Designing a nanobody against the molybdopterin synthase sulfur carrier subunit

The surface this nanobody covers is mostly helical, together with the end of a strand and the loop that leads from it into the helix. It mixes nonpolar side chains (alanine, leucine and proline) with polar and charged ones, and it belongs to the molybdopterin synthase sulfur carrier subunit from Acidobacteriota. All structures and binding outcomes here are computed predictions, not measurements.

Target sequence: MKVNVLFFGATADLVGSRAFETSLPETSVAADVISLLRAKYPNLRDRKLLVAVNEQYVGENTRLSNGDQLAVFTPVSGG

Starting nanobody: QVQLQESGGGLVQAGGSLRLSCAASGHTDVLYFMGWFRQAPGKEREFVGAIRLNSGSTSYADSVKDRFTISRDNAKNTVYLEMNNLKPEDTAVYYCAASVFPSIALRRPSDAYYWGQGTQVTVSS

Predicted structure:
Amino acid sequence: MKVNVLFFGATADLVGSRAFETSLPETSVAADVISLLRAKYPNLRDRKLLVAVNEQYVGENTRLSNGDQLAVFTPVSGG
Amino acid sequence: QVQLQESGGGLVQAGGSLRLSCAASGHTDVLYFMGWFRQAPGKEREFVGAIRLNSGSTSYADSVKDRFTISRDNAKNTVYLEMNNLKPEDTAVYYCAASVFPSIALRRPSDAYYWGQGTQVTVSS
């Protein structure tokens, strides 16, 4: 499946981008995206990250669907 | 920034045994699964087996079940594939693979994030 990842605030600065599209296994959850981001962007490895899926905050075990938009940001912006 | 390096491939007679190694280096703390795929000439890359790094739990393709064993050296970030009772149909390039997905078992090529360069295993009849 494919998802769009959007970076906001400090995470956009650490990554050097505002968005990317990625392919994920069909049964992926939010935690899998967080782990992928830490593997892809070393500056995120030690940061706590929060995820909103389609403008809703989600827990790390929330199942993803094809075409989901994931907003990624730090807990400093509240959560 | 993980590198996977396979070793141990070679030529072996049918019924023989061979042990492959895959050493992971770099930022290995991002890895959740390691495992093996193989590709015979003219065929697609197929799953052989995998190990979950935090638990040691293993899984295998049906074609190699009871003949192949995956183990790991926790201290060295190294995974082994012990192949017993080898058959000519086991002839392939064997690829080490690693996954960064904590909830997704490594079973399909698309589940892998890192790949090794491959090592040739040839089983003569």

At the start, the binder's CDR3 loop makes most of the contacts. Its V100 rests on target L36 and A39, F101 on target P25 and D32, and P102 on target A31, D32 and S35. Binder S103 forms backbone and side-chain hydrogen bonds with target D32, I104 lies against target P25 and T27, and Y113 meets target L36. In CDR1, H27 lies against target R45 and hydrogen-bonds to it, while V30 touches target A39.

The first design, F101I+S103R, is predicted to bind far worse than the start. No reliable binding position emerges, so only the old contacts offer clues. One replacement removes the ring lying on target P25 and D32, and the other removes the hydroxyl bonded to that aspartate. Arginine complements aspartate in charge, but may be too long for a site that holds serine. Either replacement could be responsible, and neither is kept.

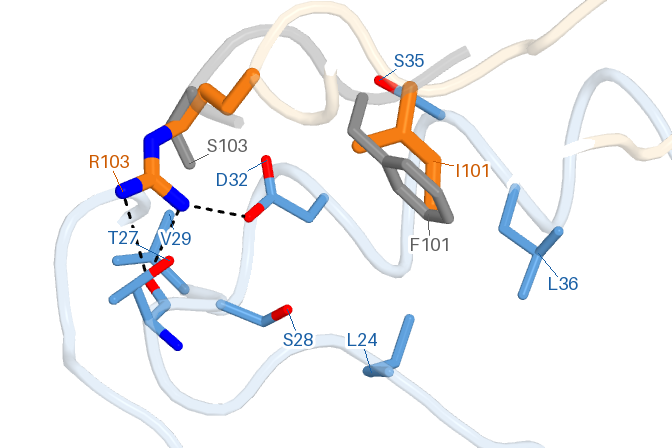
F101I+S103R near target T27, D32 and L36, with old side chains in gray, new ones in orange and target residues in blue. These views use one predicted model apiece and draw its polar contacts as dashes; only those that persist from model to model count as bonds in the text.

With R108F, predicted binding stays about the same. This CDR3 arginine only grazes target P25 and E26, and the phenylalanine finds no lasting contact. The position seems too peripheral for either the charge or the ring to count for much, so R108 stays.

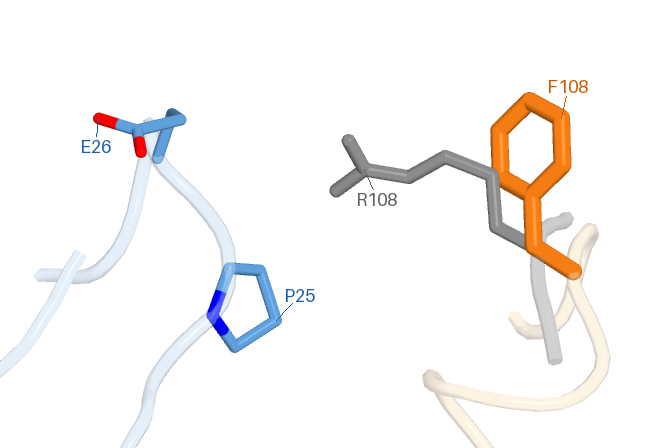
R108F beside target P25 and E26.

The modelled interface deteriorates sharply with V100Y+F101S. Binder V100 had fitted against target L36 and A39, and F101 against target P25 and D32, but now the nanobody cannot be placed with confidence. Tyrosine may crowd the helix, and serine offers little nonpolar surface in place of a ring. Their effects cannot be separated, and both are dropped.

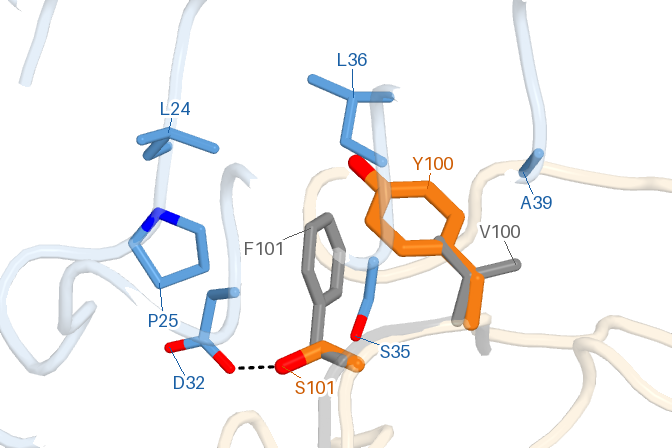
V100Y+F101S with target P25, D32, L36 and A39.

I104R, on its own, is predicted to bind far worse. The isoleucine sits on target P25 and T27, in the loop before the helix, whereas the arginine version has no dependable bound arrangement. A long, charged side chain is probably a poor substitute for a compact hydrocarbon against proline. The starting nanobody remains the best design so far.

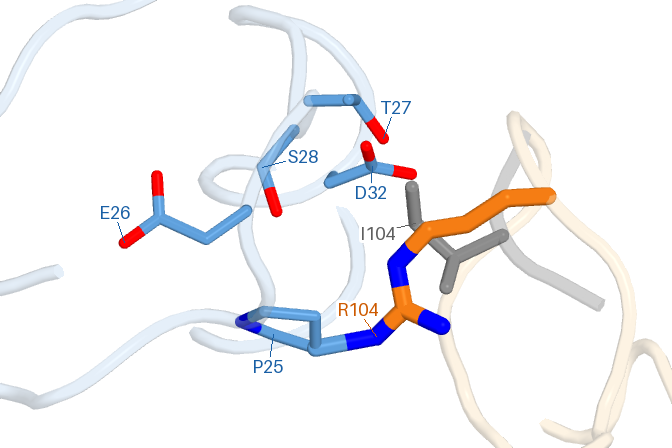
I104R at the target loop containing P25, E26 and T27.

F101Y improves the modelled interface. The tyrosine keeps the phenylalanine's contacts with target P25 and D32 and also reaches target L36. The only chemical addition is a hydroxyl, and no new hydrogen bond appears, so the gain may come from the ring settling more fully between loop and helix. Y101 is carried forward.

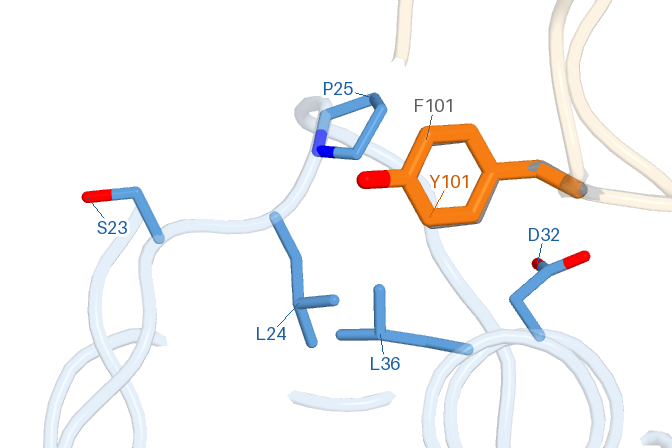
F101Y among target P25, D32 and L36.

Adding I104W to that design makes predicted binding much worse. With Y101 present, binder I104 contacts target P25, T27 and S28; with tryptophan, no convincing complex forms. Since both arginine and this large nonpolar ring fare badly, size and shape probably matter here, beyond simply being hydrophobic. I104 is retained.

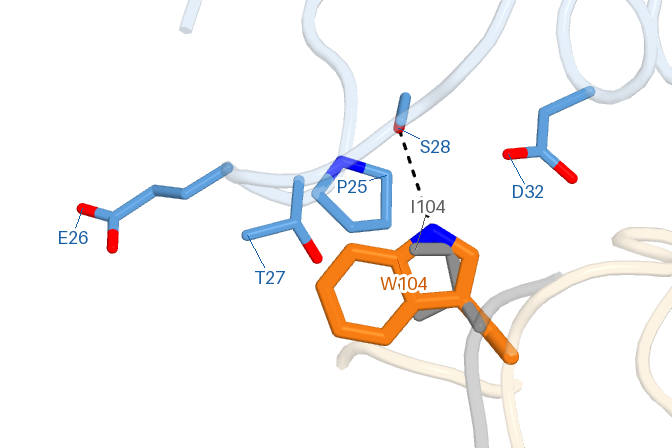
I104W next to target P25, T27 and S28.

In CDR1, D29E leaves predicted binding essentially unchanged. Binder D29 forms a salt bridge with target R45 in the best design so far. Glutamate, one carbon longer, holds no steady contact, while binder V30 comes to rest against that arginine. Either the new contact compensates or the salt bridge is worth little, as is common for exposed ion pairs. The replacement is not adopted.

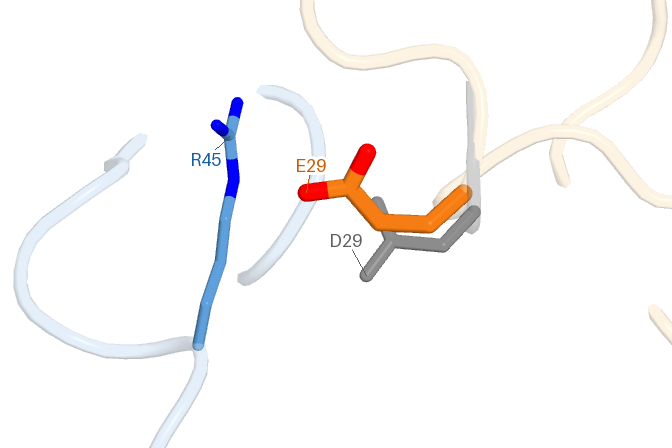
Binder D29E near target R45.

P102Y+Y113H comes out about level with the best design so far. Proline had lain against target A31, D32 and S35; tyrosine keeps the A31 contact and makes backbone hydrogen bonds to the other two. Histidine at binder position 113 only brushes target L36, where tyrosine had rested firmly. Nearby, binder V100 gains a backbone hydrogen bond to target S35 and I104 reaches target D32, but Y101 loses its contacts with target D32 and L36. The gains and losses appear to cancel, and neither replacement is kept.

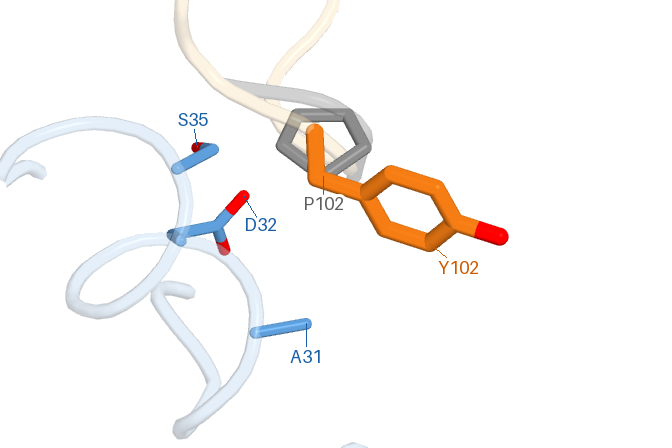
P102Y against target A31, D32 and S35.

The design with D29W+Y32F is predicted to bind better. Binder position 29 gives up its salt bridge to target R45, and the tryptophan spreads across target R38, P42 and R45. Binder H27 loses its hydrogen bond and packing with target R45 and settles on target P42. At binder position 32, both rings only skim target S35. A broad aromatic face suits proline and the long side chains of arginine, which makes W29 a plausible explanation, although this pair alone cannot assign the credit. Both replacements join Y101.

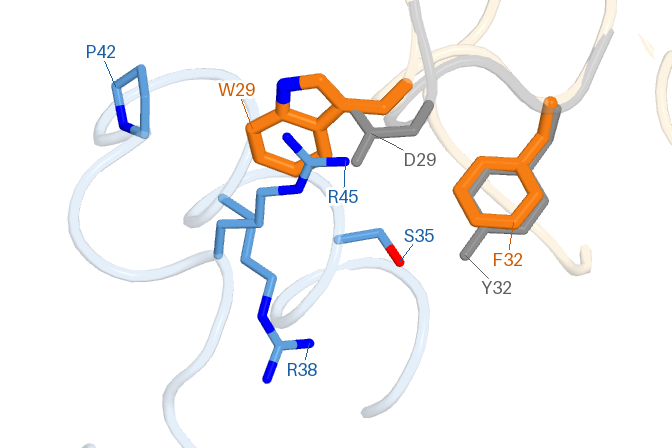
Binder D29W+Y32F with target S35, R38, P42 and R45.

H27N makes little difference to the modelled interface. The binder's histidine lies on target P42, and the smaller asparagine hardly reaches it. That contact seems dispensable, perhaps because binder W29 covers the same proline. H27 stays.

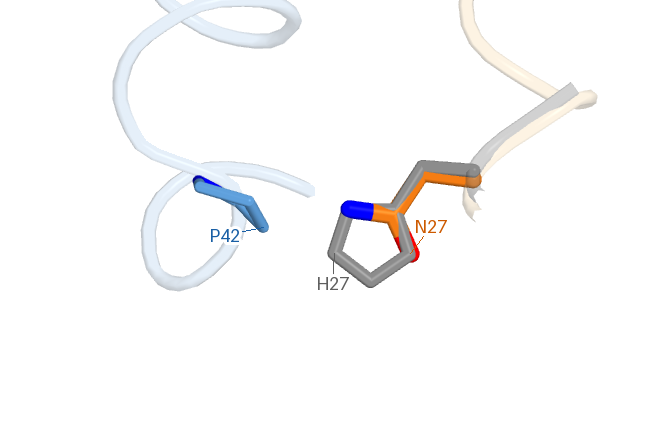
Binder H27N beside target P42.

With N54S+D111Y, the modelled interface improves. Binder position 54, in CDR2, has no persistent target contact as either residue. In CDR3, D111 only just reaches target P25, whereas tyrosine lies properly against it. Aromatic rings pair well with proline, so fuller coverage of P25 is a reasonable guess at the cause, though an indirect effect of N54S cannot be excluded. Both become part of the best design so far.

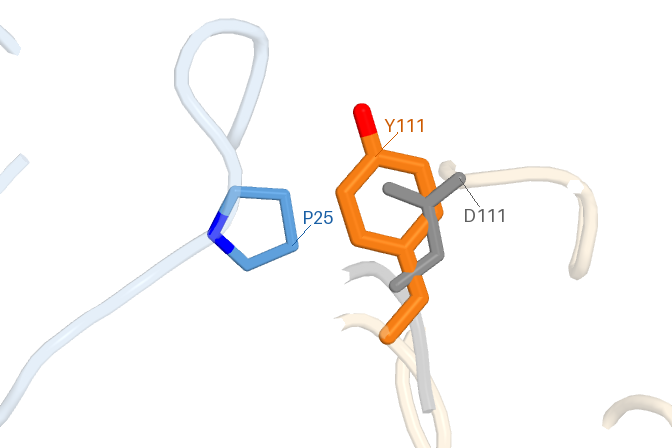
D111Y beside target P25.

Y101W+P102S is predicted to bind far worse. Tryptophan keeps target P25 and L36 and adds target L24, but loses tyrosine's contact with target D32. Serine makes backbone and side-chain hydrogen bonds with that aspartate, replacing proline's close fit on target A31, D32 and S35. Binder W29 also loses target R38. The new bonds apparently cannot offset the lost packing, and removing proline may loosen the loop, but the blame cannot be divided. The pair is discarded.

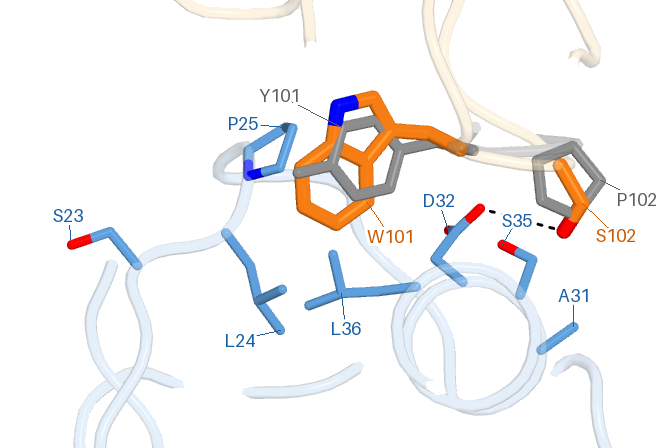
Y101W+P102S among target L24, P25, D32, S35 and L36.

Predicted binding holds steady with V30A. Both valine and alanine at this CDR1 position touch target A39, suggesting that a single methyl group is enough for the contact. The best design so far keeps V30.

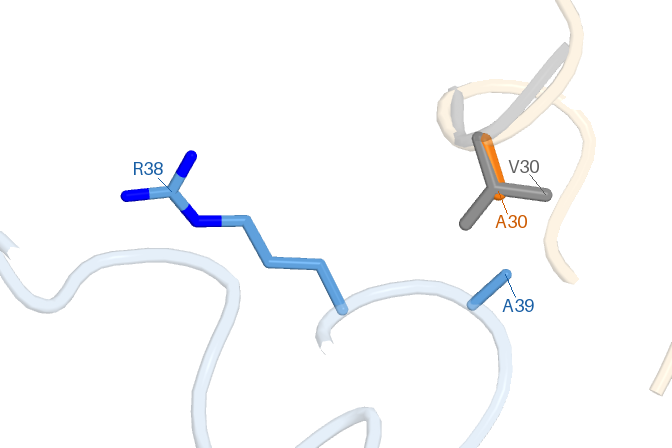
V30A near target R38 and A39.

Y114D causes a large deterioration in the modelled interface. This CDR3 tyrosine has only a glancing contact with target A39, yet the aspartate version has no reliable binding position. The contacts do not explain a loss this large. The ring may support the binder's own loop, or the added charge may disturb it. Y114 is retained.

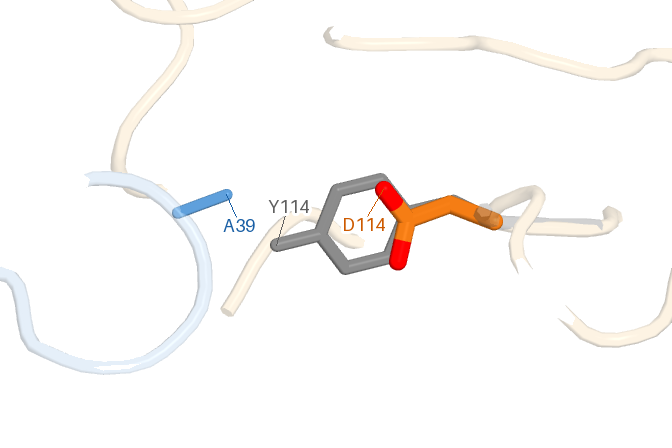
Y114D near target A39, with the variant laid onto the earlier design's pose.

With W29N, the nanobody is predicted to bind worse. Asparagine keeps none of tryptophan's contacts with target R38, P42 and R45, and binder H27 moves from target P42 back to R45. Because binder F32 is unchanged, this design isolates position 29 and supports the idea that the large ring contributes in its own right. W29 stays.

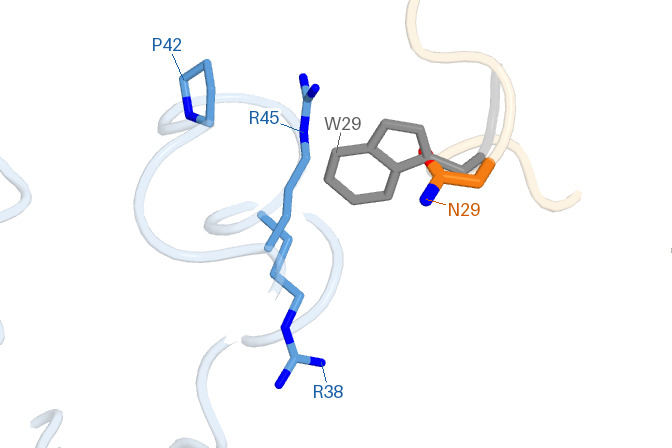
Binder W29N facing target R38, P42 and R45.

The modelled interface deteriorates with S103T+I104L. Threonine preserves serine's hydrogen bonds to target D32 and adds packing against target V29 and D32, while leucine touches target P25 and T27 just as isoleucine does. Nothing in those contacts accounts for the decline. An extra methyl group or a shifted branch may strain a tight fit, and neither replacement is carried forward.

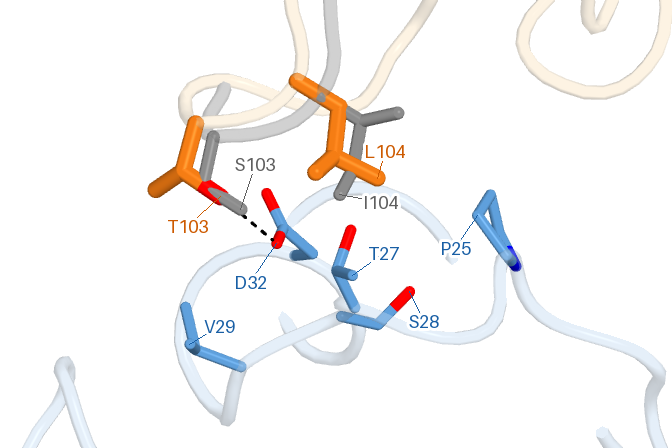
S103T+I104L with target P25, T27, V29 and D32.

S103V+I104M is predicted to bind far worse than the best design so far, with no trustworthy bound arrangement. Valine lacks the hydroxyl that serine offers to target D32, and methionine puts a longer, more flexible chain where isoleucine meets target P25 and T27. Since valine resembles threonine in shape, the missing hydroxyl could explain why this pair fares worse than the preceding one, but position 104 differs too. Both are rejected.

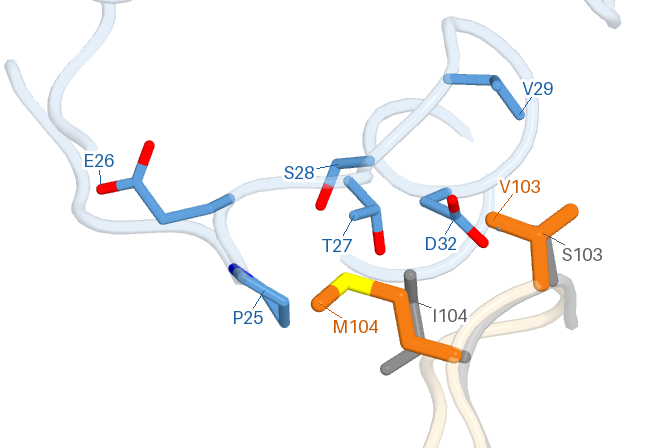
S103V+I104M near target P25, T27 and D32, with the variant laid onto the earlier design's pose.

The best design overall is D29W+Y32F+N54S+F101Y+D111Y. It is predicted to bind far better than the start, and its interface is modelled with confidence.

Final sequence: QVQLQESGGGLVQAGGSLRLSCAASGHTWVLFFMGWFRQAPGKEREFVGAIRLSSGSTSYADSVKDRFTISRDNAKNTVYLEMNNLKPEDTAVYYCAASVYPSIALRRPSYAYYWGQGTQVTVSS

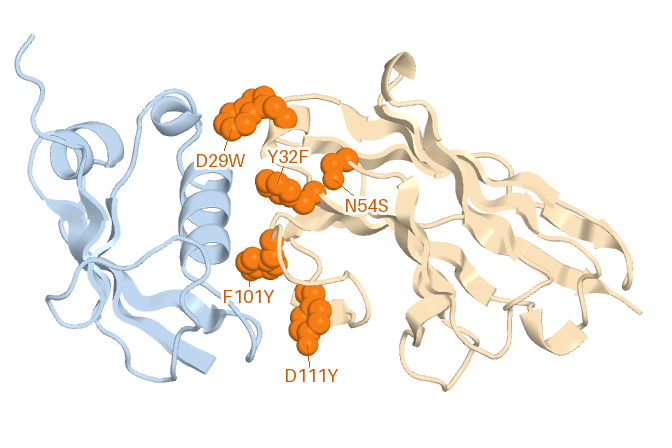
The whole final complex, with the target in pale blue, the binder in pale orange and side chains that differ from the start as orange spheres.

For this target, the predictions favor a closely fitted CDR3 core at binder positions 100 to 104. That means compact, nonpolar V100 on target L36 and A39, tyrosine at 101 spanning target P25, D32 and L36, P102 against the helix, small S103 hydrogen-bonding to target D32, and branched I104 on target P25 and T27. The evidence is most direct for 101 and 104, since the others change only in pairs.

Around that core, the predictions favor aromatic faces on the target's prolines and neighboring side chains: tryptophan at binder position 29 over target R38, P42 and R45, and probably tyrosine at 111 on target P25. Binder F32 and Y113 complete the final interface on target S35 and L36, while binder positions 27, 30 and 108 tolerate the replacements tried. The changes to avoid are bulky or charged side chains at 104, aspartate in place of Y114, and trading the core's snug packing for polar contacts. Even conservative replacements at 103 and 104 together lower predicted binding, so the edges of this interface appear to offer more room for change than its center.